Student: The target is the large ribosomal subunit protein uL30-like ferredoxin-like fold domain-containing protein from unclassified Candidatus Nanohaloarchaea.

Target sequence: MIVAVQIRGRVDARDKAKKALDHLGLQNRNQAVLLEDNNAIRGQLSVAKDYITYGTVDEETVENLEEASDTSLETGETVNLSPPSGGFKDTRQQVGQGGSLGERNNMDGLVNKMV

Starting nanobody, numbered sequentially: DVQLVESGGGLVQPGGSLRLSCAASESIFSKRLMAWYRQGPGEQRELVAVIFSRGNTYYADSVKGRFTISRDNAKNMVYLLMSNLRPEDTAVYYCNRNSYGPWGQGTQVTVSS

The two are predicted to dock like this:
């Protein structure tokens, strides 16, 4: 399973990125979405990479995310999370460059800080 | 309507300890995570600690090792044991199941020599 979290507002996003965010179900900052890990989904994540952070999660994190939801959480459904304590690092740079955007090795730590 | 009551705050010296309590209604508490948040002067509200219905916990890096969250499901109570308090822990502390509200009155913790 993959979780994606929207970090940047989408108002100024290019049409391609907006369409990708729509396909992922992401409308607002701090929204998270639970996704299947397949090539089609990863393609959408890559297109939206300048607005989101994403990565794999373990089963415990999925269960924790379900507790943060008002409803039973299924793939494609969103959860409104809170900003992490201390905020995000640079929201205009990728994780490998000291920022917050794009793919992470996993999302377990970040998601559990944002409940 | 707000169904959360925080208590246990106070004035304490650096290095001191406090135990905060949160009474929550069953509609908020049942099968849900409970968390403590805090808001310092001029700051945004931030997550401090969370405890899930299964008993697993997570802590903000700034409090890890010093704070312990616990819950009593039979009484719909959540606790935050704070030790080795520092001036930067000064804030109003709130409990909730999420960061969006509704919020109780909170309980003031002031760490000052």
């Amino acid at each position: 399973m993959i979780v994606a979290v929207q970090i940047r507002g989408r108002v100024d996003a290019r049409d391609k990125a907006k369409k990708a965010l729509d396909h992922l179900g992401l409308q607002n900052r701090n929204q998270a979405v639970l996704l299947e890990d397949n090539n089609a989904i990863r393609g959408q994540l890559s297109v939206a990479k300048d607005y989101i952070t994403y990565g794999t999660v373990d089963e415990e994190t999925v269960e924790n995310l379900e507790e943060a939801s008002d409803t039973s959480l299924e793939t494609g459904e969103t959860v409104n999370l809170s900003p992490p304590s201390g905020g995000f690092k640079d929201t205009r740079q990728q994780v490998g460059q000291g920022g917050s955007l794009g793919e992470r090795n996993n999302m377990d730590g970040l998601v559990n800080k944002m409940v | 309507d707000v169904q959360l009551v925080e208590s246990g705050g106070g004035l304490v010296q650096p290095g001191g300890s406090l135990r905060l309590s949160c009474a929550a209604s069953e509609s908020i508490f049942s099968k849900r995570l409970m968390a403590w948040y805090r808001q310092g002067p001029g700051e945004q509200r931030e997550l401090v600690a969370v405890i899930f219905s299964r008993g697993n916990t997570y802590y903000a890096d700034s409090v890890k090792g010093r704070f312990t969250i616990s819950r009593d499901n039979a009484k719909n109570m959540v606790y935050l044991l704070m030790s080795n308090l520092r001036p930067e822990d000064t804030a109003v502390y709130y409990c909730n199941r999420n960061s969006y509200g509704p919020w109780g009155q909170g309980t003031q913790v002031t760490v000052s020599s």

Tutor: Every structure and binding outcome here is computed, and nothing is measured.

Student: What does p.Val50Ile + p.Tyr100Trp do to the nanobody?

Tutor: Predicted affinity falls. In the starting design, Val50 in CDR2 rests against target Val115, and Tyr100 in CDR3 against target Asn80. Both replacements are larger and might crowd these sites, but the variant cannot be placed reliably. The starting design remains the baseline.

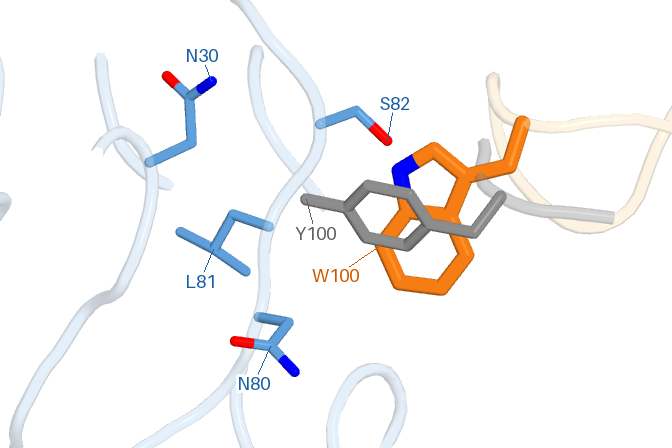
p.Tyr100Trp near target Asn80, Leu81 and Ser82, with the old side chain gray, the new one orange and target residues blue. Only one of the repeated predictions is pictured each time, with dashes for its possible hydrogen bonds; the text follows the consensus of the predictions, so the two can differ.

Student: How about p.Arg32Lys + p.Phe52Ile + p.Ser99Asn?

Tutor: It ranks lower and is dropped. Arg32 in CDR1 hydrogen-bonds to the target backbone at Glu67, Ser69 and Asp70. Phe52 in CDR2 lies against target Asn64 and Glu67, and Ser99 in CDR3 touches target Ser82. Losing the flat ring may matter, though the new pose is too uncertain to tell.

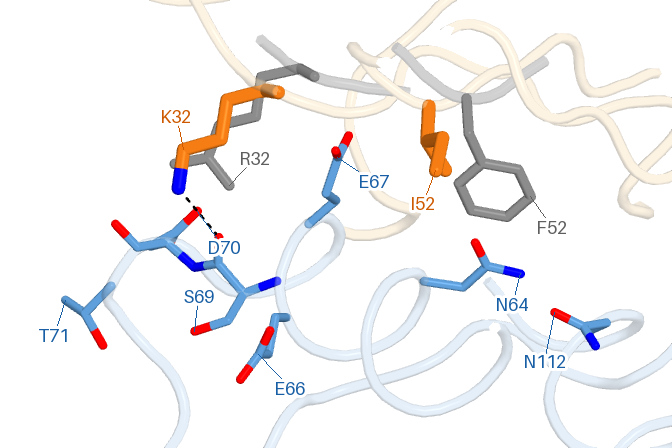
p.Arg32Lys and p.Phe52Ile near target Asn64, Glu67, Ser69 and Asp70.

Student: And p.Arg32Lys + p.Phe52Tyr?

Tutor: This pair is expected to enhance affinity and becomes the baseline. Tyr52 preserves the ring's packing and adds a hydroxyl that hydrogen-bonds to target Asn112. Lys32 retains only the backbone bond to target Ser69. The new bond may help, but neither mutation is tested alone.

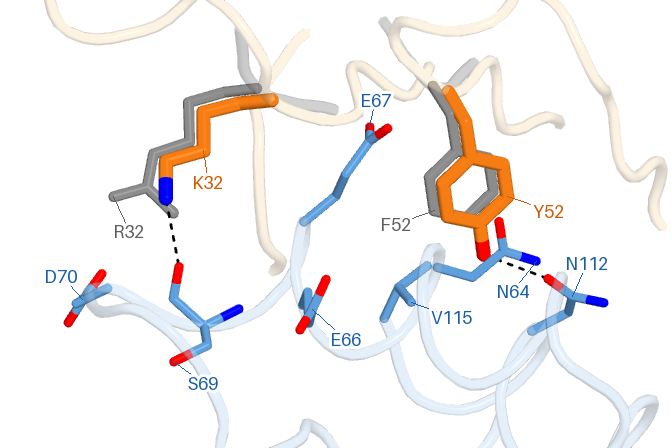
p.Phe52Tyr and p.Arg32Lys near target Asn64, Glu67, Ser69 and Asn112.

Student: What happens with p.Ser53Val + p.Tyr58Leu, both in CDR2?

Tutor: Predicted affinity falls sharply, so the baseline stands. Ser53 hydrogen-bonds to target Glu67 through both backbone and hydroxyl, while Tyr58 leans on target Asn112 and Lys113. Valine has no hydroxyl and leucine no broad ring. Either could matter, and no dependable pose emerges.

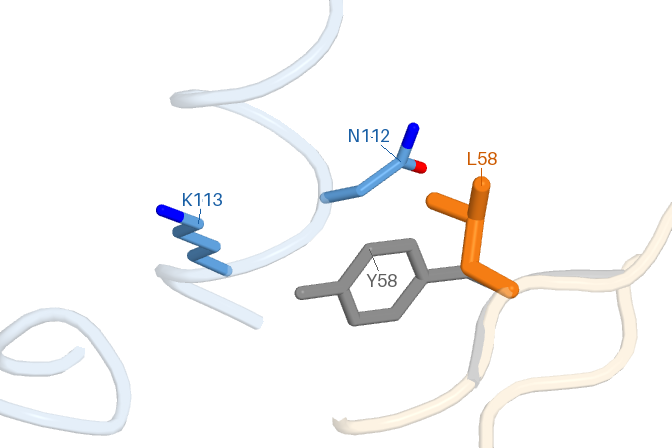
p.Tyr58Leu near target Asn112 and Lys113, overlaid on the earlier design's pose.

Student: What about p.Val50Ile + p.Ser53Tyr?

Tutor: It ranks far lower and is discarded. Its placement is unresolved, but isoleucine adds bulk where Val50 meets target Val115. Tyrosine has a hydroxyl, yet holds it much farther out than serine does, probably too far to reproduce the bond to target Glu67.

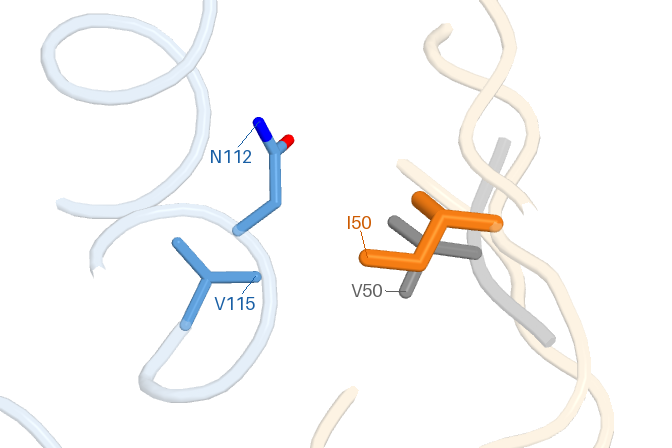
p.Val50Ile near target Asn112 and Val115.

Student: How does p.Leu33Ala + p.Tyr58Arg + p.Arg97Ile fare?

Tutor: It is predicted to impair binding severely, and we keep the baseline. There, Leu33 in CDR1 touches target Glu67, Ala68 and Val115. Arg97 in CDR3 bonds to the backbone of target Glu67 and forms a salt bridge with target Asp70, which isoleucine cannot do. Arg58 would also put positive charge near target Lys113. Without a trustworthy pose, these remain possible causes.

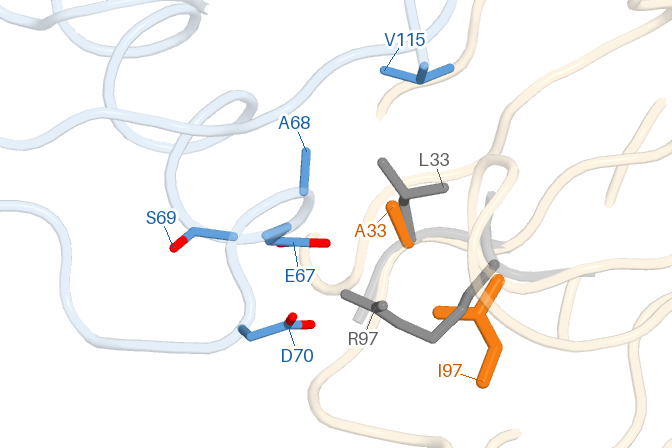
p.Leu33Ala and p.Arg97Ile near target Glu67, Ala68, Asp70 and Val115, overlaid on the earlier design's pose.

Student: And p.Tyr52Phe + p.Ser99Arg?

Tutor: These are expected to reduce affinity, so neither is kept. Phenylalanine lacks the hydroxyl that bonds to target Asn112, and a long, charged arginine replaces the serine now hydrogen-bonded to target Ser82. The complex is too uncertain to separate their effects.

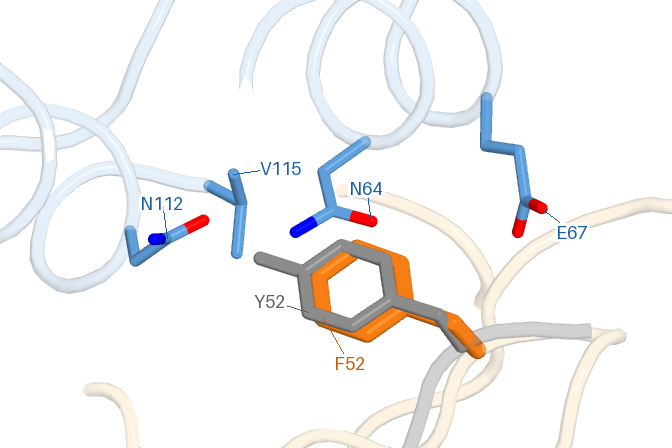
p.Tyr52Phe near target Asn64, Glu67, Asn112 and Val115.

Student: What comes of p.Ile28Asp + p.Arg54Lys?

Tutor: Predicted affinity rises, giving a new baseline. Position 28 in CDR1 has no lasting target contact before or after. In CDR2, Arg54 engages target Glu63, Asn64 and Glu67, whereas Lys54 keeps only the salt bridge to Glu63. Meanwhile, the nanobody's Lys32 trades its bond to target Ser69 for a salt bridge with target Asp70. That pairing may help, but the contacts do not clearly explain the gain.

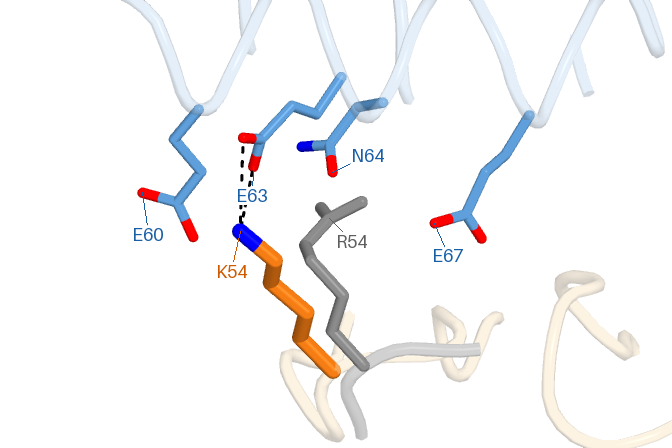
p.Arg54Lys near target Glu60, Glu63, Asn64 and Glu67.

Student: What about p.Tyr52Phe + p.Asn56Ser + p.Ser99His?

Tutor: This round is predicted to improve binding, and all three carry forward. Phe52 gives up the hydrogen bond but packs against target Asn64, Glu67, Asn112 and Val115. Ser56 in CDR2 keeps asparagine's bond to target Glu60 and loses the one to Asn64. His99 replaces serine's bond to target Ser82 with one to the Asn80 backbone, and its ring contacts target Leu81, Ser82 and Val115.

Elsewhere, the nanobody's Tyr58 gains a bond to target Asn112 and its framework Glu46 engages target Ser85, while its Leu33 leaves target Val115. Histidine's wider reach is a plausible contributor. Since p.Tyr52Phe also appears in a lower-ranked pair, the accompanying mutations seem to matter.

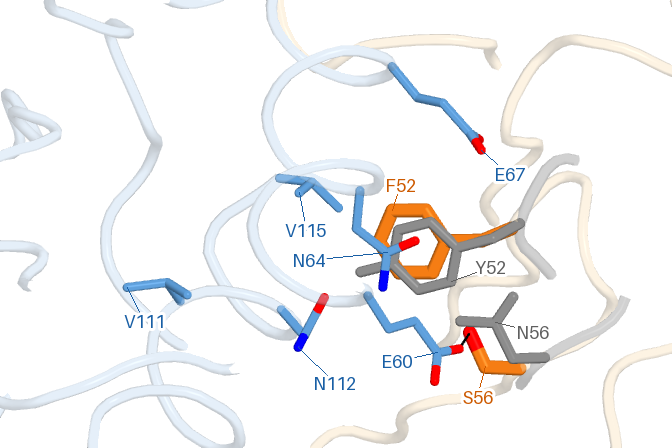
p.Tyr52Phe and p.Asn56Ser near target Glu60, Asn64, Glu67, Asn112 and Val115.

Student: How does p.Ser56Arg + p.Tyr100Phe compare?

Tutor: It ranks much lower, leaving the baseline unchanged. Ser56 bonds to target Glu60, and arginine may be too long here despite its complementary charge. Tyr100 now hydrogen-bonds to the backbone of target Asn80, and phenylalanine lacks its hydroxyl. No convincing pose is available to check either idea.

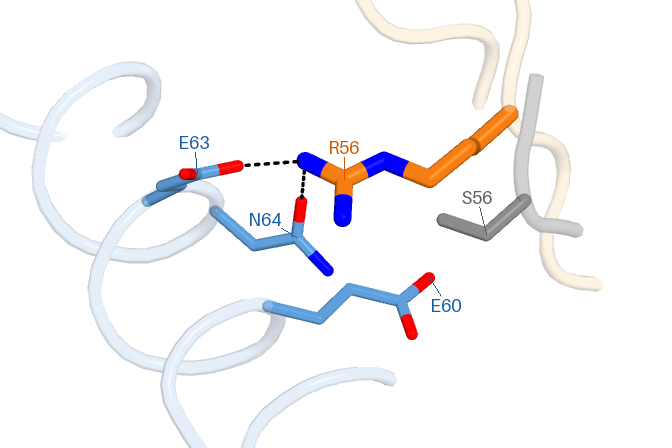
p.Ser56Arg near target Glu60, Glu63 and Asn64.

Student: And p.Ser53Gly + p.Tyr59Ile?

Tutor: Predicted affinity falls steeply, and the pair is set aside. Glycine removes the hydroxyl that holds target Glu67 and may loosen CDR2. Tyr59, in the same loop, only grazes target Lys113, so I suspect position 53 more, although the variant's position on the target is unclear.

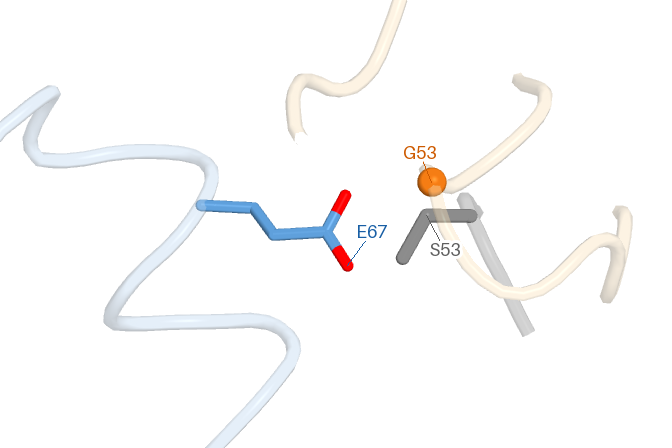
p.Ser53Gly beside target Glu67.

Student: What does p.Leu33Ala + p.Tyr100Trp give?

Tutor: It is expected to reduce affinity, so the baseline holds. Ala33 preserves the backbone bond to target Glu67 and still touches Glu67 and Ala68, though with less nonpolar surface to offer. Trp100 stays against target Asn80 but loses the hydrogen bond, and the nanobody's Phe52 loses contact with target Asn112. These losses could together account for the decline.

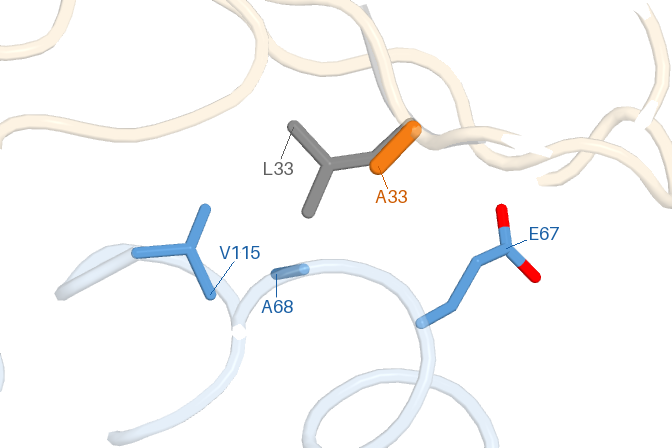
p.Leu33Ala near target Glu67, Ala68 and Val115.

Student: How about p.Leu33Thr + p.Val50Asn + p.Tyr59Leu?

Tutor: This ranks far lower and is not kept. Polar side chains replace the nonpolar ones facing target Ala68 and Val115, which plausibly suits those surfaces poorly. Position 59 has little contact to lose. The model offers no reliable arrangement to confirm this.

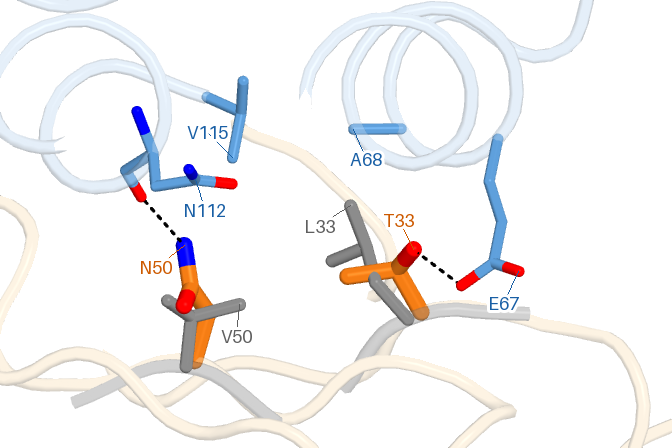
p.Leu33Thr and p.Val50Asn near target Glu67, Ala68, Asn112 and Val115.

Student: And p.Ser53Leu + p.Lys54Arg?

Tutor: They are predicted to impair binding greatly, and the baseline stays. Leu53 keeps the backbone bond to target Glu67 but loses the side-chain bond, while Arg54 preserves the salt bridge to target Glu63. The nanobody's Lys32 slips from target Asp70 back to Ser69, and its Leu33 regains target Val115. Earlier baselines tolerate Arg54, so the missing hydroxyl is the likelier cause.

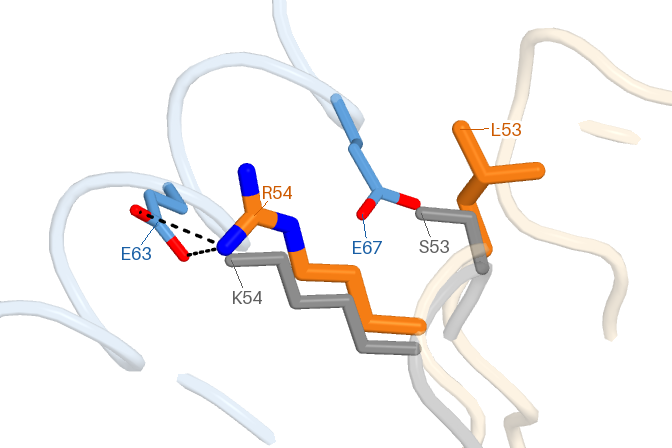
p.Lys54Arg and p.Ser53Leu near target Glu63 and Glu67.

Student: What about p.Phe52Ser + p.Ser53Lys?

Tutor: Predicted affinity falls a long way, so both are dropped. Serine is too small to span target Asn64, Glu67, Asn112 and Val115 as Phe52 does. Lysine could in principle pair with target Glu67, but may not fit where Ser53 sits. The pose itself is doubtful.

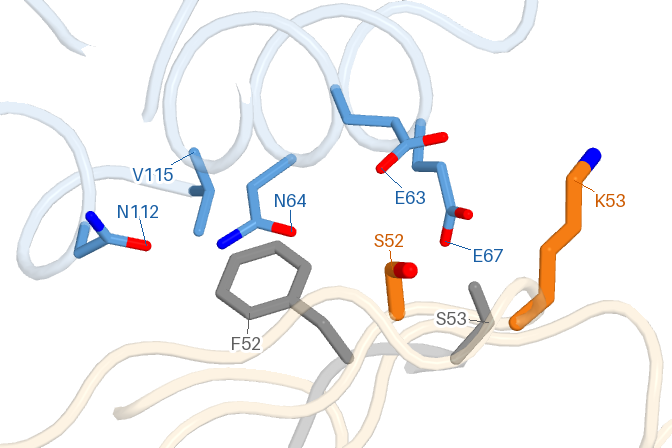
p.Phe52Ser and p.Ser53Lys near target Asn64, Glu67, Asn112 and Val115.

Student: And p.Phe52His + p.Ser53Val + p.Tyr59Asp?

Tutor: It ranks far below the baseline, which we retain. Histidine offers a smaller, more polar ring, and valine again removes the hydroxyl facing target Glu67. Aspartate might attract target Lys113, but with no well-defined pose there is no evidence that it does.

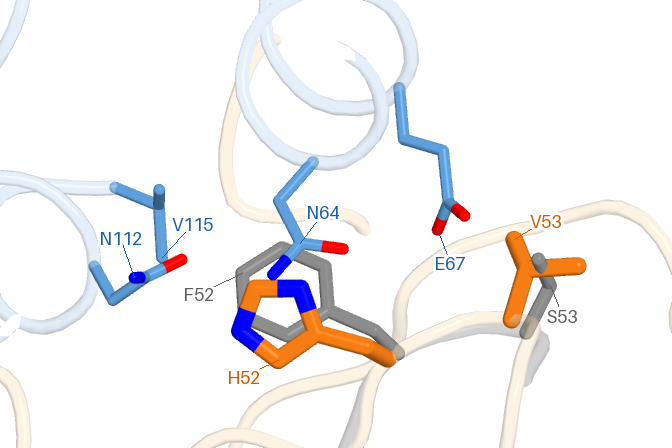
p.Phe52His and p.Ser53Val near target Asn64, Glu67, Asn112 and Val115, overlaid on the earlier design's pose.

Student: Which design comes out best overall?

Tutor: The one carrying p.Ile28Asp + p.Arg32Lys + p.Arg54Lys + p.Asn56Ser + p.Ser99His, with position 52 back at phenylalanine. It ranks far higher than the start, and its predicted interface is moderately confident.

Final sequence: DVQLVESGGGLVQPGGSLRLSCAASESDFSKKLMAWYRQGPGEQRELVAVIFSKGSTYYADSVKGRFTISRDNAKNMVYLLMSNLRPEDTAVYYCNRNHYGPWGQGTQVTVSS

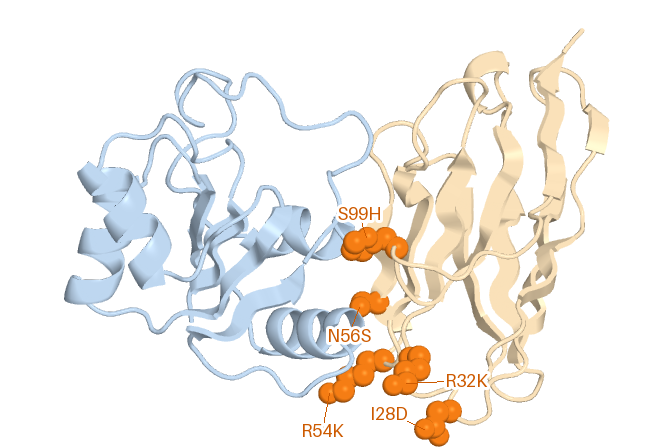
The whole final complex, with the target pale blue, the nanobody pale orange and side chains that differ from the start as orange spheres.

Student: So what does this target want from a binder?

Tutor: Along the target's acidic helix and adjoining loop, the predictions favor small hydroxyl groups and well-placed positive charges: Ser53 for Glu67, Ser56 for Glu60, Lys54 for Glu63 and Lys32 for Asp70.

They also favor nonpolar Leu33 beside target Ala68, and compact Val50 and aromatic Phe52 around target Val115, with Tyr58 against target Asn112. In CDR3, His99 and Tyr100 supply rings that pack and hydrogen-bond around target Asn80 to Ser82. Framework residues complete the interface, with Tyr37 and Leu47 on target Val115, Glu46 on target Ser85 and Asp61 on target Lys113.

Above all, the predictions argue against replacing Ser53, since every variant that does so ranks far lower. They also discourage changing Leu33, Val50 or Tyr100, removing the six-membered ring at 52, or putting arginine at 56, 58 or 99. Because mutations always come in combinations, each single-position preference remains an inference.